Side-chain replacements in a minibinder against dynein light chain

The target was dynein light chain from Tilletia.

Target sequence: MSATNDSLLGSGPQPSGASTSSASTAGVAGLGAGSAGAPPPQPQQQQSAVIKNVDMTEEMQKSVIEIAAAALNQFSVEKDVAAHVKRTLDTQFGPTWHAVVGKNYGSYVTHETRHFIYFYIGPMAFLLWRA

Starting binder sequence: MIKLIRQVILPNAKAQVFYDSDERMYRHTLRKRRINKDGKIVLPLFELYYPDDDDDDDIEILIDQFLDLAVTN

A model of the two together, with the target as the first chain:
Amino acid sequence: MSATNDSLLGSGPQPSGASTSSASTAGVAGLGAGSAGAPPPQPQQQQSAVIKNVDMTEEMQKSVIEIAAAALNQFSVEKDVAAHVKRTLDTQFGPTWHAVVGKNYGSYVTHETRHFIYFYIGPMAFLLWRA
Amino acid sequence: MIKLIRQVILPNAKAQVFYDSDERMYRHTLRKRRINKDGKIVLPLFELYYPDDDDDDDIEILIDQFLDLAVTN
């Protein structure tokens, strides 16, 4: 909710002209507001995703989170999860995506406008961006 | 005190690992030369920060992913 309001309130005219500044914003998003905007309700056991920072359409956010969740079900090593997610995103949305998957890190990246997301599934942090 | 502990220089990228002893944190920095859509050379910045804990395997996991970023297209 506040992330949605944030993109509507003060940053509406900024995001399109701020491909580099969006990366800067992403890098300092170590303190998320939490997940008031819960993932869509699922009858199956979907892991909860907590979006901490994003510059991405809501349709792409949903796809990316589903891809990340599926990768966690297939691979146990963070490097393999990151590689799988990166390759899947390159295939579905075009190159060149980058992925870091792990715990207990912060980041600062420059990214292509509308192609950045930083979120958690459980304790696992996903940093995904196109650049 | 920030110390450089590892550096990899590639033709179009520079990757560095620093250790900050005051905060007890590792910092990885990657600068990778790209030509943007205006034809201008840019150096996007990518940084990771994580704490120095006793688990060297977790550190190597992040280093491996970081190095992959430097060498992939």
């Amino acid at each position: 909710m506040s992330a949605t309001n944030d993109s509507l309130l003060g940053s509406g005219p900024q995001p399109s002209g701020a491909s580099t500044s969006s990366a800067s914003t992403a890098g300092v998003a170590g303190l998320g507001a939490g997940s008031a905007g819960a993932p869509p309700p699922q009858p199956q056991q979907q892991q909860s995703a907590v979006i901490k920072n994003v510059d991405m359409t809501e349709e792409m956010q949903k796809s990316v989170i589903e891809i990340a969740a599926a990768a966690l079900n297939q691979f146990s090593v963070e490097k393999d999860v990151a590689a799988h997610v990166k390759r899947t995103l390159d295939t579905q949305f075009g190159p060149t995506w980058h992925a870091v998957v792990g715990k207990n890190y912060g980041s600062y990246v420059t990214h292509e406008t509308r192609h950045f997301i930083y979120f958690y599934i459980g304790p696992m942090a996903f940093l995904l961006w196109r650049a | 005190m920030i110390k450089l502990i590892r550096q990899v220089i590639l033709p179009n990228a520079k990757a560095q690992v620093f250790y900050d002893s005051d905060e007890r944190m590792y910092r990885h920095t990657l600068r990778k030369r790209r030509i943007n859509k205006d034809g201008k050379i840019v150096l996007p910045l990518f940084e990771l920060y994580y704490p120095d804990d006793d688990d060297d395997d977790d550190i190597e996991i992040l280093i491996d992913q970081f190095l992959d970023l430097a060498v992939t297209n």

All structures and outcomes were computed rather than measured, with each effect judged by a structure prediction model's score for the interface.

1. The replacement p.Gln65Phe, in the binder's helix, was predicted to be harmful. Neither the starting design nor this variant could be placed reliably on the target, so no contact could explain the result. Gln65 stayed.

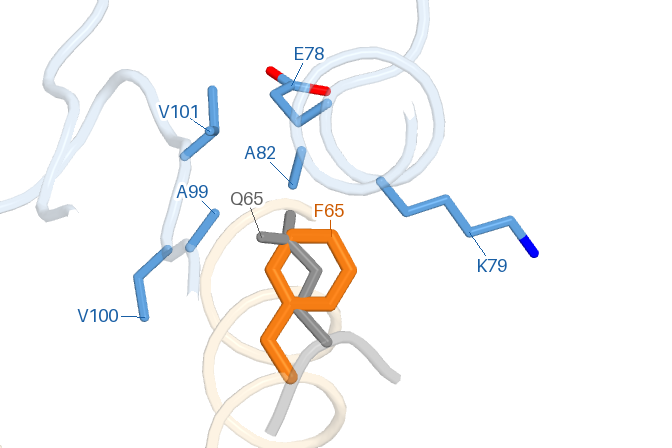
Close-up of p.Gln65Phe, with the old side chain gray, the new one orange and target residues, including Glu78, Lys79 and Val101, blue. Each close-up shows one of several predicted models, with close polar atoms joined by dashes; the text counts only contacts that most of the models share.

2. Together, p.Pro44Ala and p.Glu47Ala, in the binder's fourth strand, were inferior to the start by the score. The binder's position remained uncertain, leaving no structural explanation, and both were dropped.

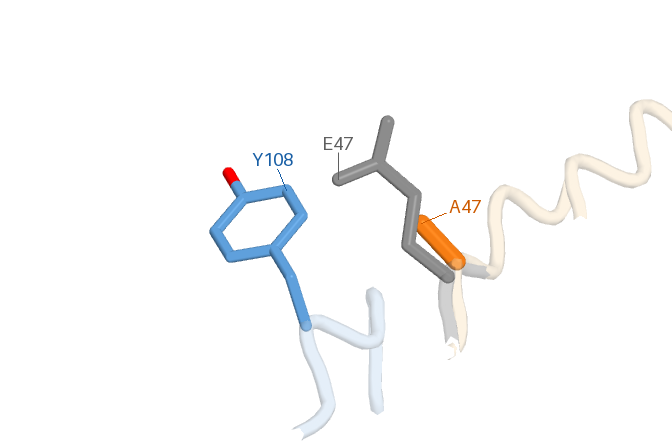
The p.Glu47Ala site beside target Tyr108.

3. With p.Asp54Gln, in the loop before the binder's helix, the modelled interface improved greatly. The binder now took up a well-defined position, in which Gln54 lay against target Asn104 and hydrogen-bonded to its backbone. A glutamine is neutral, reaches further than an aspartate and can donate a hydrogen bond, which probably suited this target loop. The variant became the best design so far.

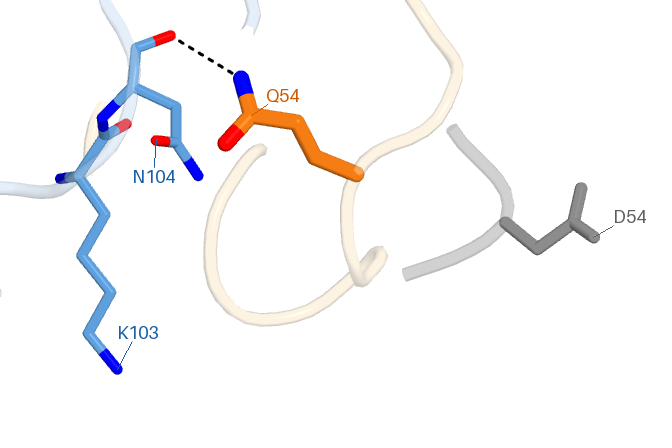
View of p.Asp54Gln with target Lys103 and Asn104, the old binder superimposed on the new pose.

4. The modelled interface deteriorated with p.Tyr49Trp, in the fourth strand. Both residues paired backbone to backbone with target Gly106 and rested against Gly106 and Ser107. Tryptophan also reached target Tyr108, but lacked the tyrosine's hydrogen bond to target Asn5. That may have been a poor exchange in this design, and Tyr49 stayed.

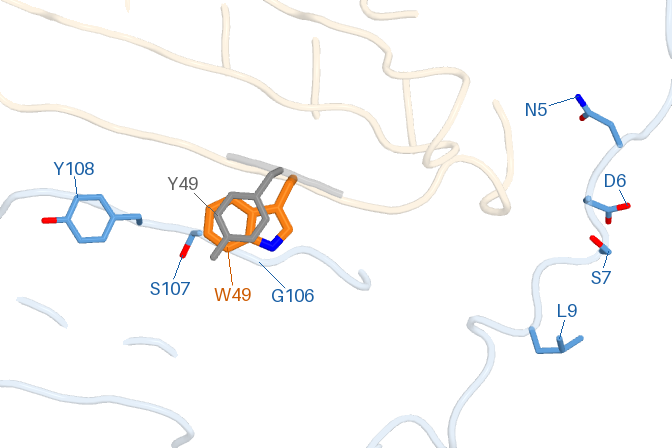
The p.Tyr49Trp site with target Asn5, Gly106, Ser107 and Tyr108.

5. By the score, p.Pro44Val was far inferior and was not kept. Pro44, in the fourth strand, had only grazed target Thr110, whereas valine settled against target Ala131. Its neighbours rearranged: binder Phe46 left target His98 and Ala131 for Val100 and Leu127, and binder Leu45 moved its packing from target Tyr108 to Thr110. This suggested that the branched valine and the bulky Phe46 competed for room.

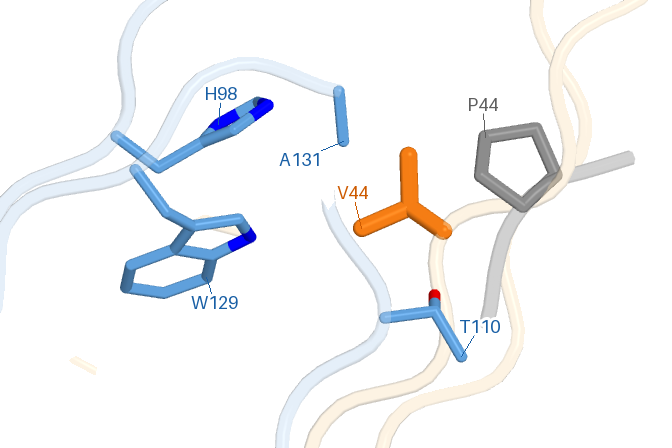
Close-up of p.Pro44Val among target His98, Thr110, Trp129 and Ala131.

6. The pair p.Met25Ile and p.Leu45Lys was predicted to be harmful. Binder position 25, in the third strand, made no consistent target contact with either side chain. Lys45 preserved the backbone hydrogen bonds to target Thr110 but lost the leucine's packing against target Tyr108. The binder also shifted, with its Gln54 and Asp58 gaining contact with target Lys103 while its Phe46 and Leu48 lost some packing. Removing a hydrophobic partner from the Tyr108 ring was a plausible cost, though it was not tested alone. Neither replacement was retained.

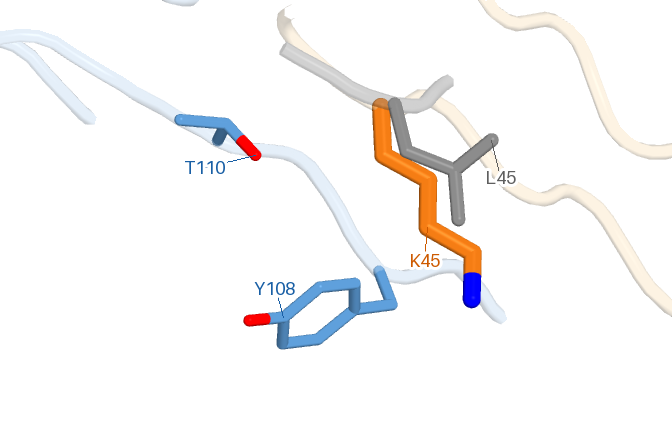
The p.Leu45Lys site with target Tyr108 and Thr110.

7. Trimming the fourth strand with p.Phe46Ala improved the modelled interface. The phenyl ring had touched target His98, Val109, Trp129 and Ala131. Alanine kept only Trp129, while binder Pro44 gained contact with Ala131. The ring had probably been too large for the site despite its wider contacts, and a methyl group may have let the strand seat more comfortably. Ala46 joined Gln54 in the best design so far.

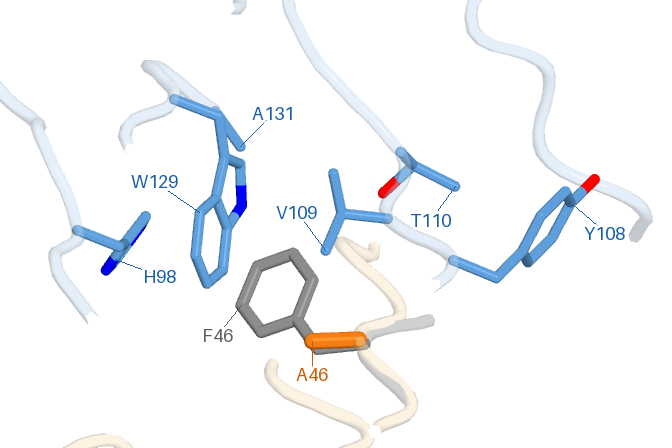
View of p.Phe46Ala with target His98, Val109, Trp129 and Ala131.

8. In the helix, p.Gln65Ala was predicted to be harmless, leaving the score about level. Gln65 had lain against target Lys79 and Val101 and hydrogen-bonded to the Val101 backbone, whereas alanine just brushed target Val100. Binder Pro44 and Ala46 also lost their packing. New contacts, from binder Leu69 to target Val100 and a hydrogen bond from binder Gln54 to target Asn104, may have compensated. Gln65 remained.

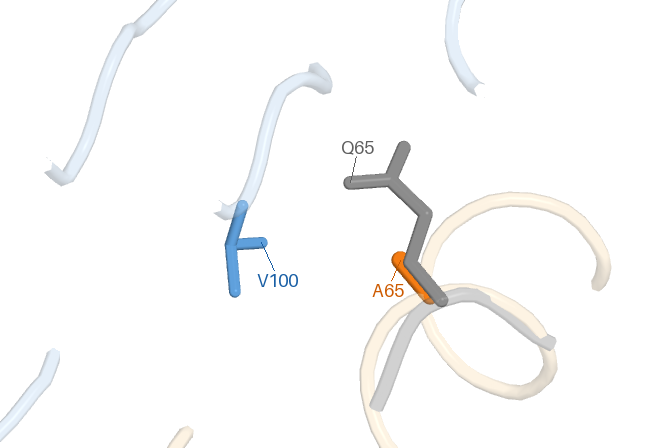
The p.Gln65Ala site near target Val100, the old binder superimposed on the new pose.

9. After p.Leu48Thr, in the fourth strand, the modelled interface deteriorated sharply. Both side chains touched target Tyr105, so the contacts did not explain the loss. The shorter, more polar threonine may have covered this hydrophobic surface less well. Leu48 was kept.

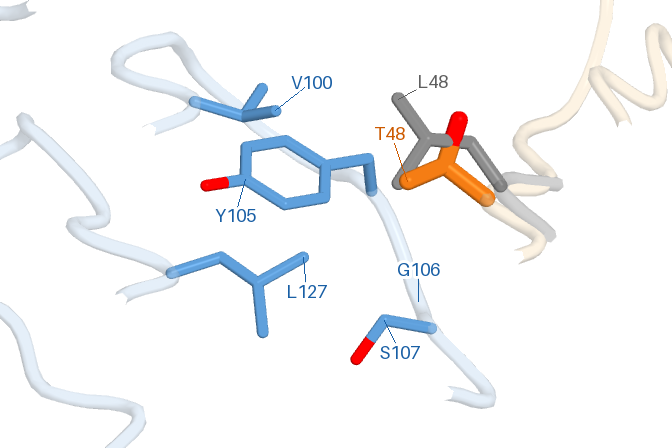
Close-up of p.Leu48Thr with target Val100, Tyr105 and Leu127.

10. The loop replacement p.Gln54Met was inferior by the score and was discarded. In the best design so far, Gln54 only skimmed target Lys103 and Asn104, while methionine made fuller contact with Asn104. Packing alone seemed insufficient here, perhaps because methionine lacks the amide that had bonded to the target backbone in step 3.

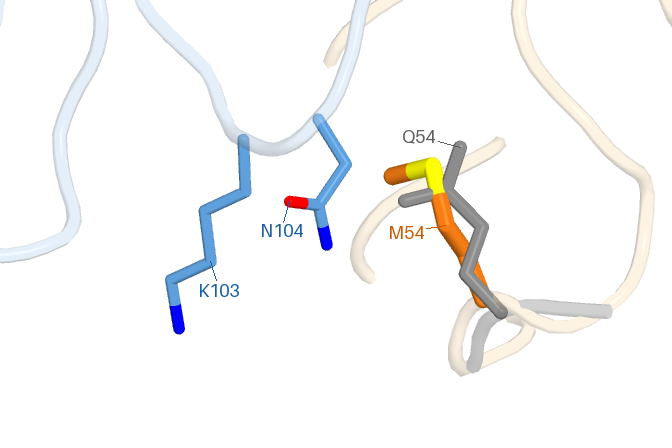
The p.Gln54Met site beside target Lys103 and Asn104.

11. Combining p.Arg34Gln and p.Glu47Ser left the modelled interface essentially unchanged by the score. In the third strand, Arg34 had lightly touched target Thr96 and Ala131, and glutamine formed a hydrogen bond to the Ala131 backbone. Ser47 maintained the backbone pairing with target Tyr108 but gave up the glutamate's packing against it. Either both effects were small or they cancelled, and neither replacement was carried forward.

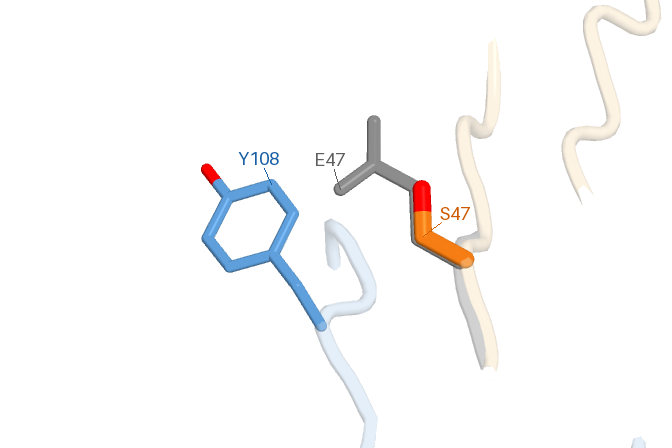
View of p.Glu47Ser next to target Tyr108.

12. Made together, p.Leu48Phe and p.Thr72Ile were predicted to be harmful. Phe48 extended beyond the leucine's partner, target Tyr105, to Val100, Ser107 and Leu127. Near the binder's C terminus, Ile72 grazed target Lys86, where threonine had made no lasting contact. Binder Gln65 and Leu69 gained packing against target Val100, but binder Ala46 came away from target Trp129. The larger ring may have unseated that part of the strand, although Ile72 could have contributed. Both were set aside.

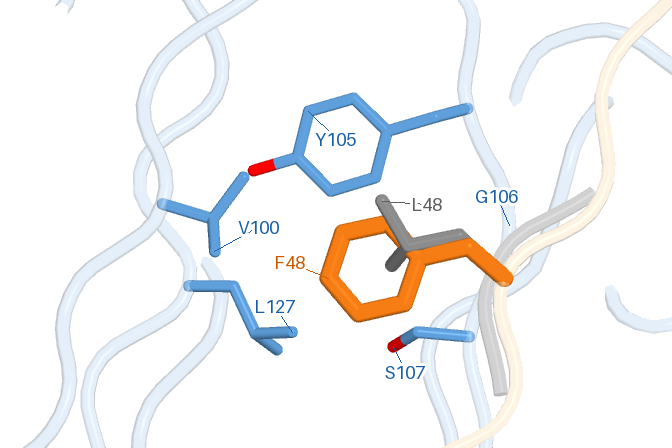
The p.Leu48Phe site with target Val100, Tyr105, Ser107 and Leu127, the old binder superimposed on the new pose.

13. The modelled interface deteriorated with p.Leu45Ala and p.Leu62Tyr. Ala45 held the backbone bonds to target Thr110 but lost contact with target Tyr108. In the helix, Tyr62 kept the leucine's contact with target Tyr105, added Gly102 and hydrogen-bonded to the backbone of Lys103 and Asn104. Binder Lys32 also gained a hydrogen bond to target His98, and binder Arg34 a salt bridge to target Glu112. As in step 6, the lost Leu45 packing was a suspect, but its effect could not be separated from that of the second replacement. Both leucines stayed.

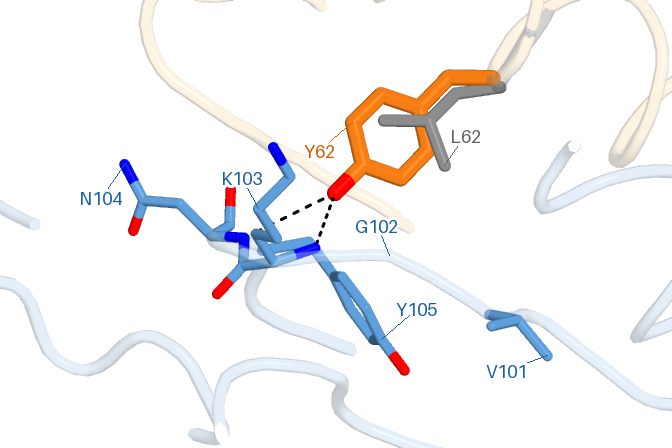
View of p.Leu62Tyr with target Gly102, Lys103, Asn104 and Tyr105, the old binder superimposed on the new pose.

14. The combination of p.Pro44Val and p.Tyr49Trp was superior by the score and became the best design so far. Val44 kept the proline's contact with target Ala131 and added His98. Trp49 preserved the contacts with target Gly106 and Ser107 and added Tyr108. Each had been unfavorable alone, when the binder still carried Phe46. Ala46 had plausibly made room for valine, and Tyr49 by now had no hydrogen bond to target Asn5 to lose. The gain could not be assigned to either replacement individually.

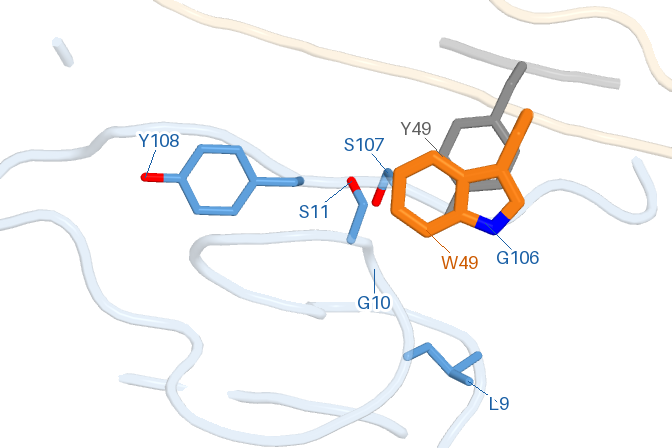
Close-up of p.Tyr49Trp with target Leu9, Gly106, Ser107 and Tyr108.

15. In the helix, p.Leu69Tyr was predicted to be very harmful. Leu69 had sat loosely beside target His98, Ala99, Val100 and Trp129. Tyrosine pressed against His98 and Ala99 and hydrogen-bonded to the Ala99 backbone. These added contacts did not account for the loss, though the long, rigid side chain may have crowded the target strand. Leu69 was retained.

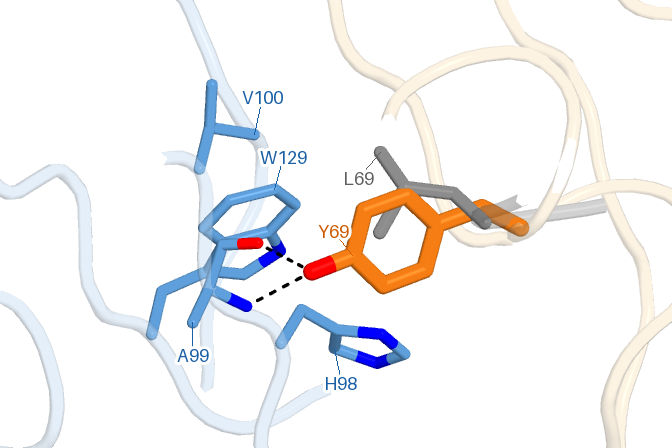
The p.Leu69Tyr site among target His98, Ala99, Val100 and Trp129.

16. A variant carrying p.Gln54Thr and p.Asp58Gln was far inferior by the score and was dropped. In the helix, Gln58 removed a negative charge close to target Glu78 and lay against target Gly102 and Lys103, which looked chemically favorable. Thr54, however, lost both the packing and the hydrogen bond to target Asn104. The short threonine was the likelier cause, although this step did not isolate it.

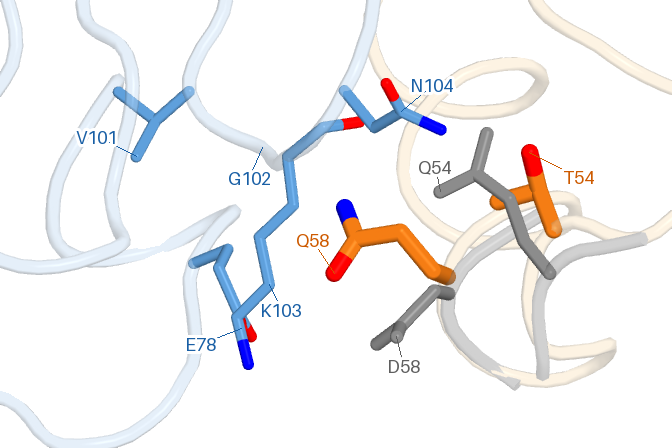
View of p.Asp58Gln and p.Gln54Thr with target Glu78, Gly102, Lys103 and Asn104.

17. With the reversion p.Gln54Asp, the modelled interface deteriorated markedly. Aspartate scarcely reached target Asn104, and the hydrogen bond to its backbone disappeared. This single replacement mirrored step 3 and supported the inference that the position needed both reach and a hydrogen-bond donor. Gln54 stayed.

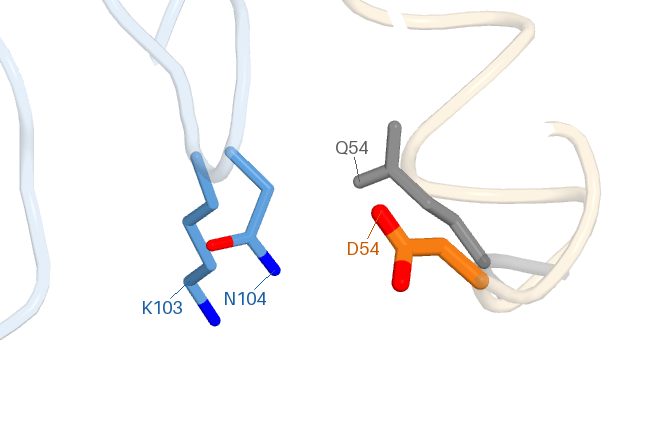
Close-up of p.Gln54Asp with target Lys103 and Asn104.

18. The replacement p.Ala46Lys was predicted to be severely harmful and was not kept. Alanine had rested against target Trp129, whereas with lysine the binder could no longer be placed reliably. A long, charged side chain probably could not fit this confined, largely hydrophobic site.

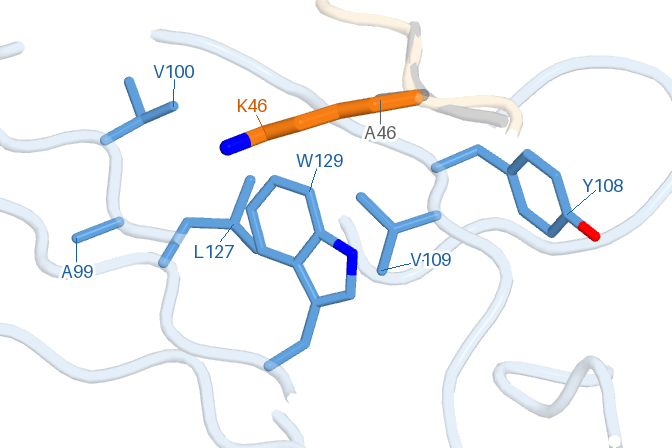
The p.Ala46Lys site with target Val100, Val109, Leu127 and Trp129, the variant superimposed on the earlier design's pose.

The best design overall came from step 14 and carried p.Pro44Val, p.Phe46Ala, p.Tyr49Trp and p.Asp54Gln. It was far superior to the start by the score, and its interface was predicted with confidence.

Final binder sequence: MIKLIRQVILPNAKAQVFYDSDERMYRHTLRKRRINKDGKIVLVLAELWYPDDQDDDDIEILIDQFLDLAVTN

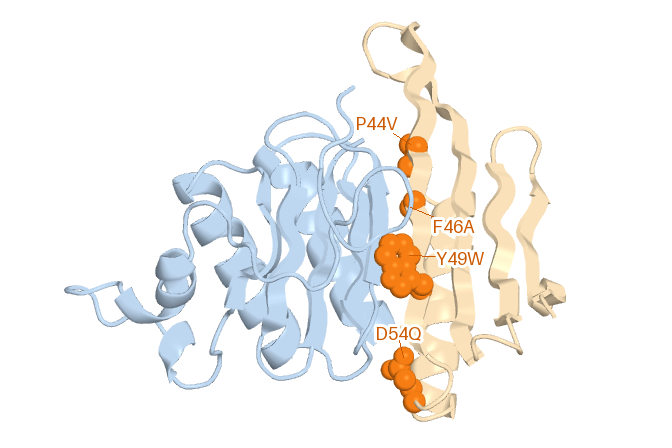
The whole final complex, with the target pale blue, the binder pale orange and the side chains that differ from the start as orange spheres.

The predictions favored a binder whose fourth strand paired with the target's, through backbone hydrogen bonds from binder positions 45, 47 and 49 to target Thr110, Tyr108 and Gly106. Along that strand they favored a small, nonpolar Ala46 against target Trp129, Leu48 against target Tyr105 and, less certainly, Leu45. Val44 and Trp49 were favored as a pair once position 46 was small. The clearest preference was for binder Gln54, whose amide could reach the backbone of target Asn104. The binder's helix added Leu62 against target Tyr105 and a salt bridge from Asp68 to target Lys79, though the latter was never varied, and its position 65 tolerated alanine.

The predictions argued against phenylalanine or lysine at binder position 46, valine at 44 alongside Phe46, threonine at 48, aspartate or methionine at 54, and tyrosine at 69. Several variants gained contacts and still scored lower, so matching each side chain to the available space appeared to matter more than touching more of the target.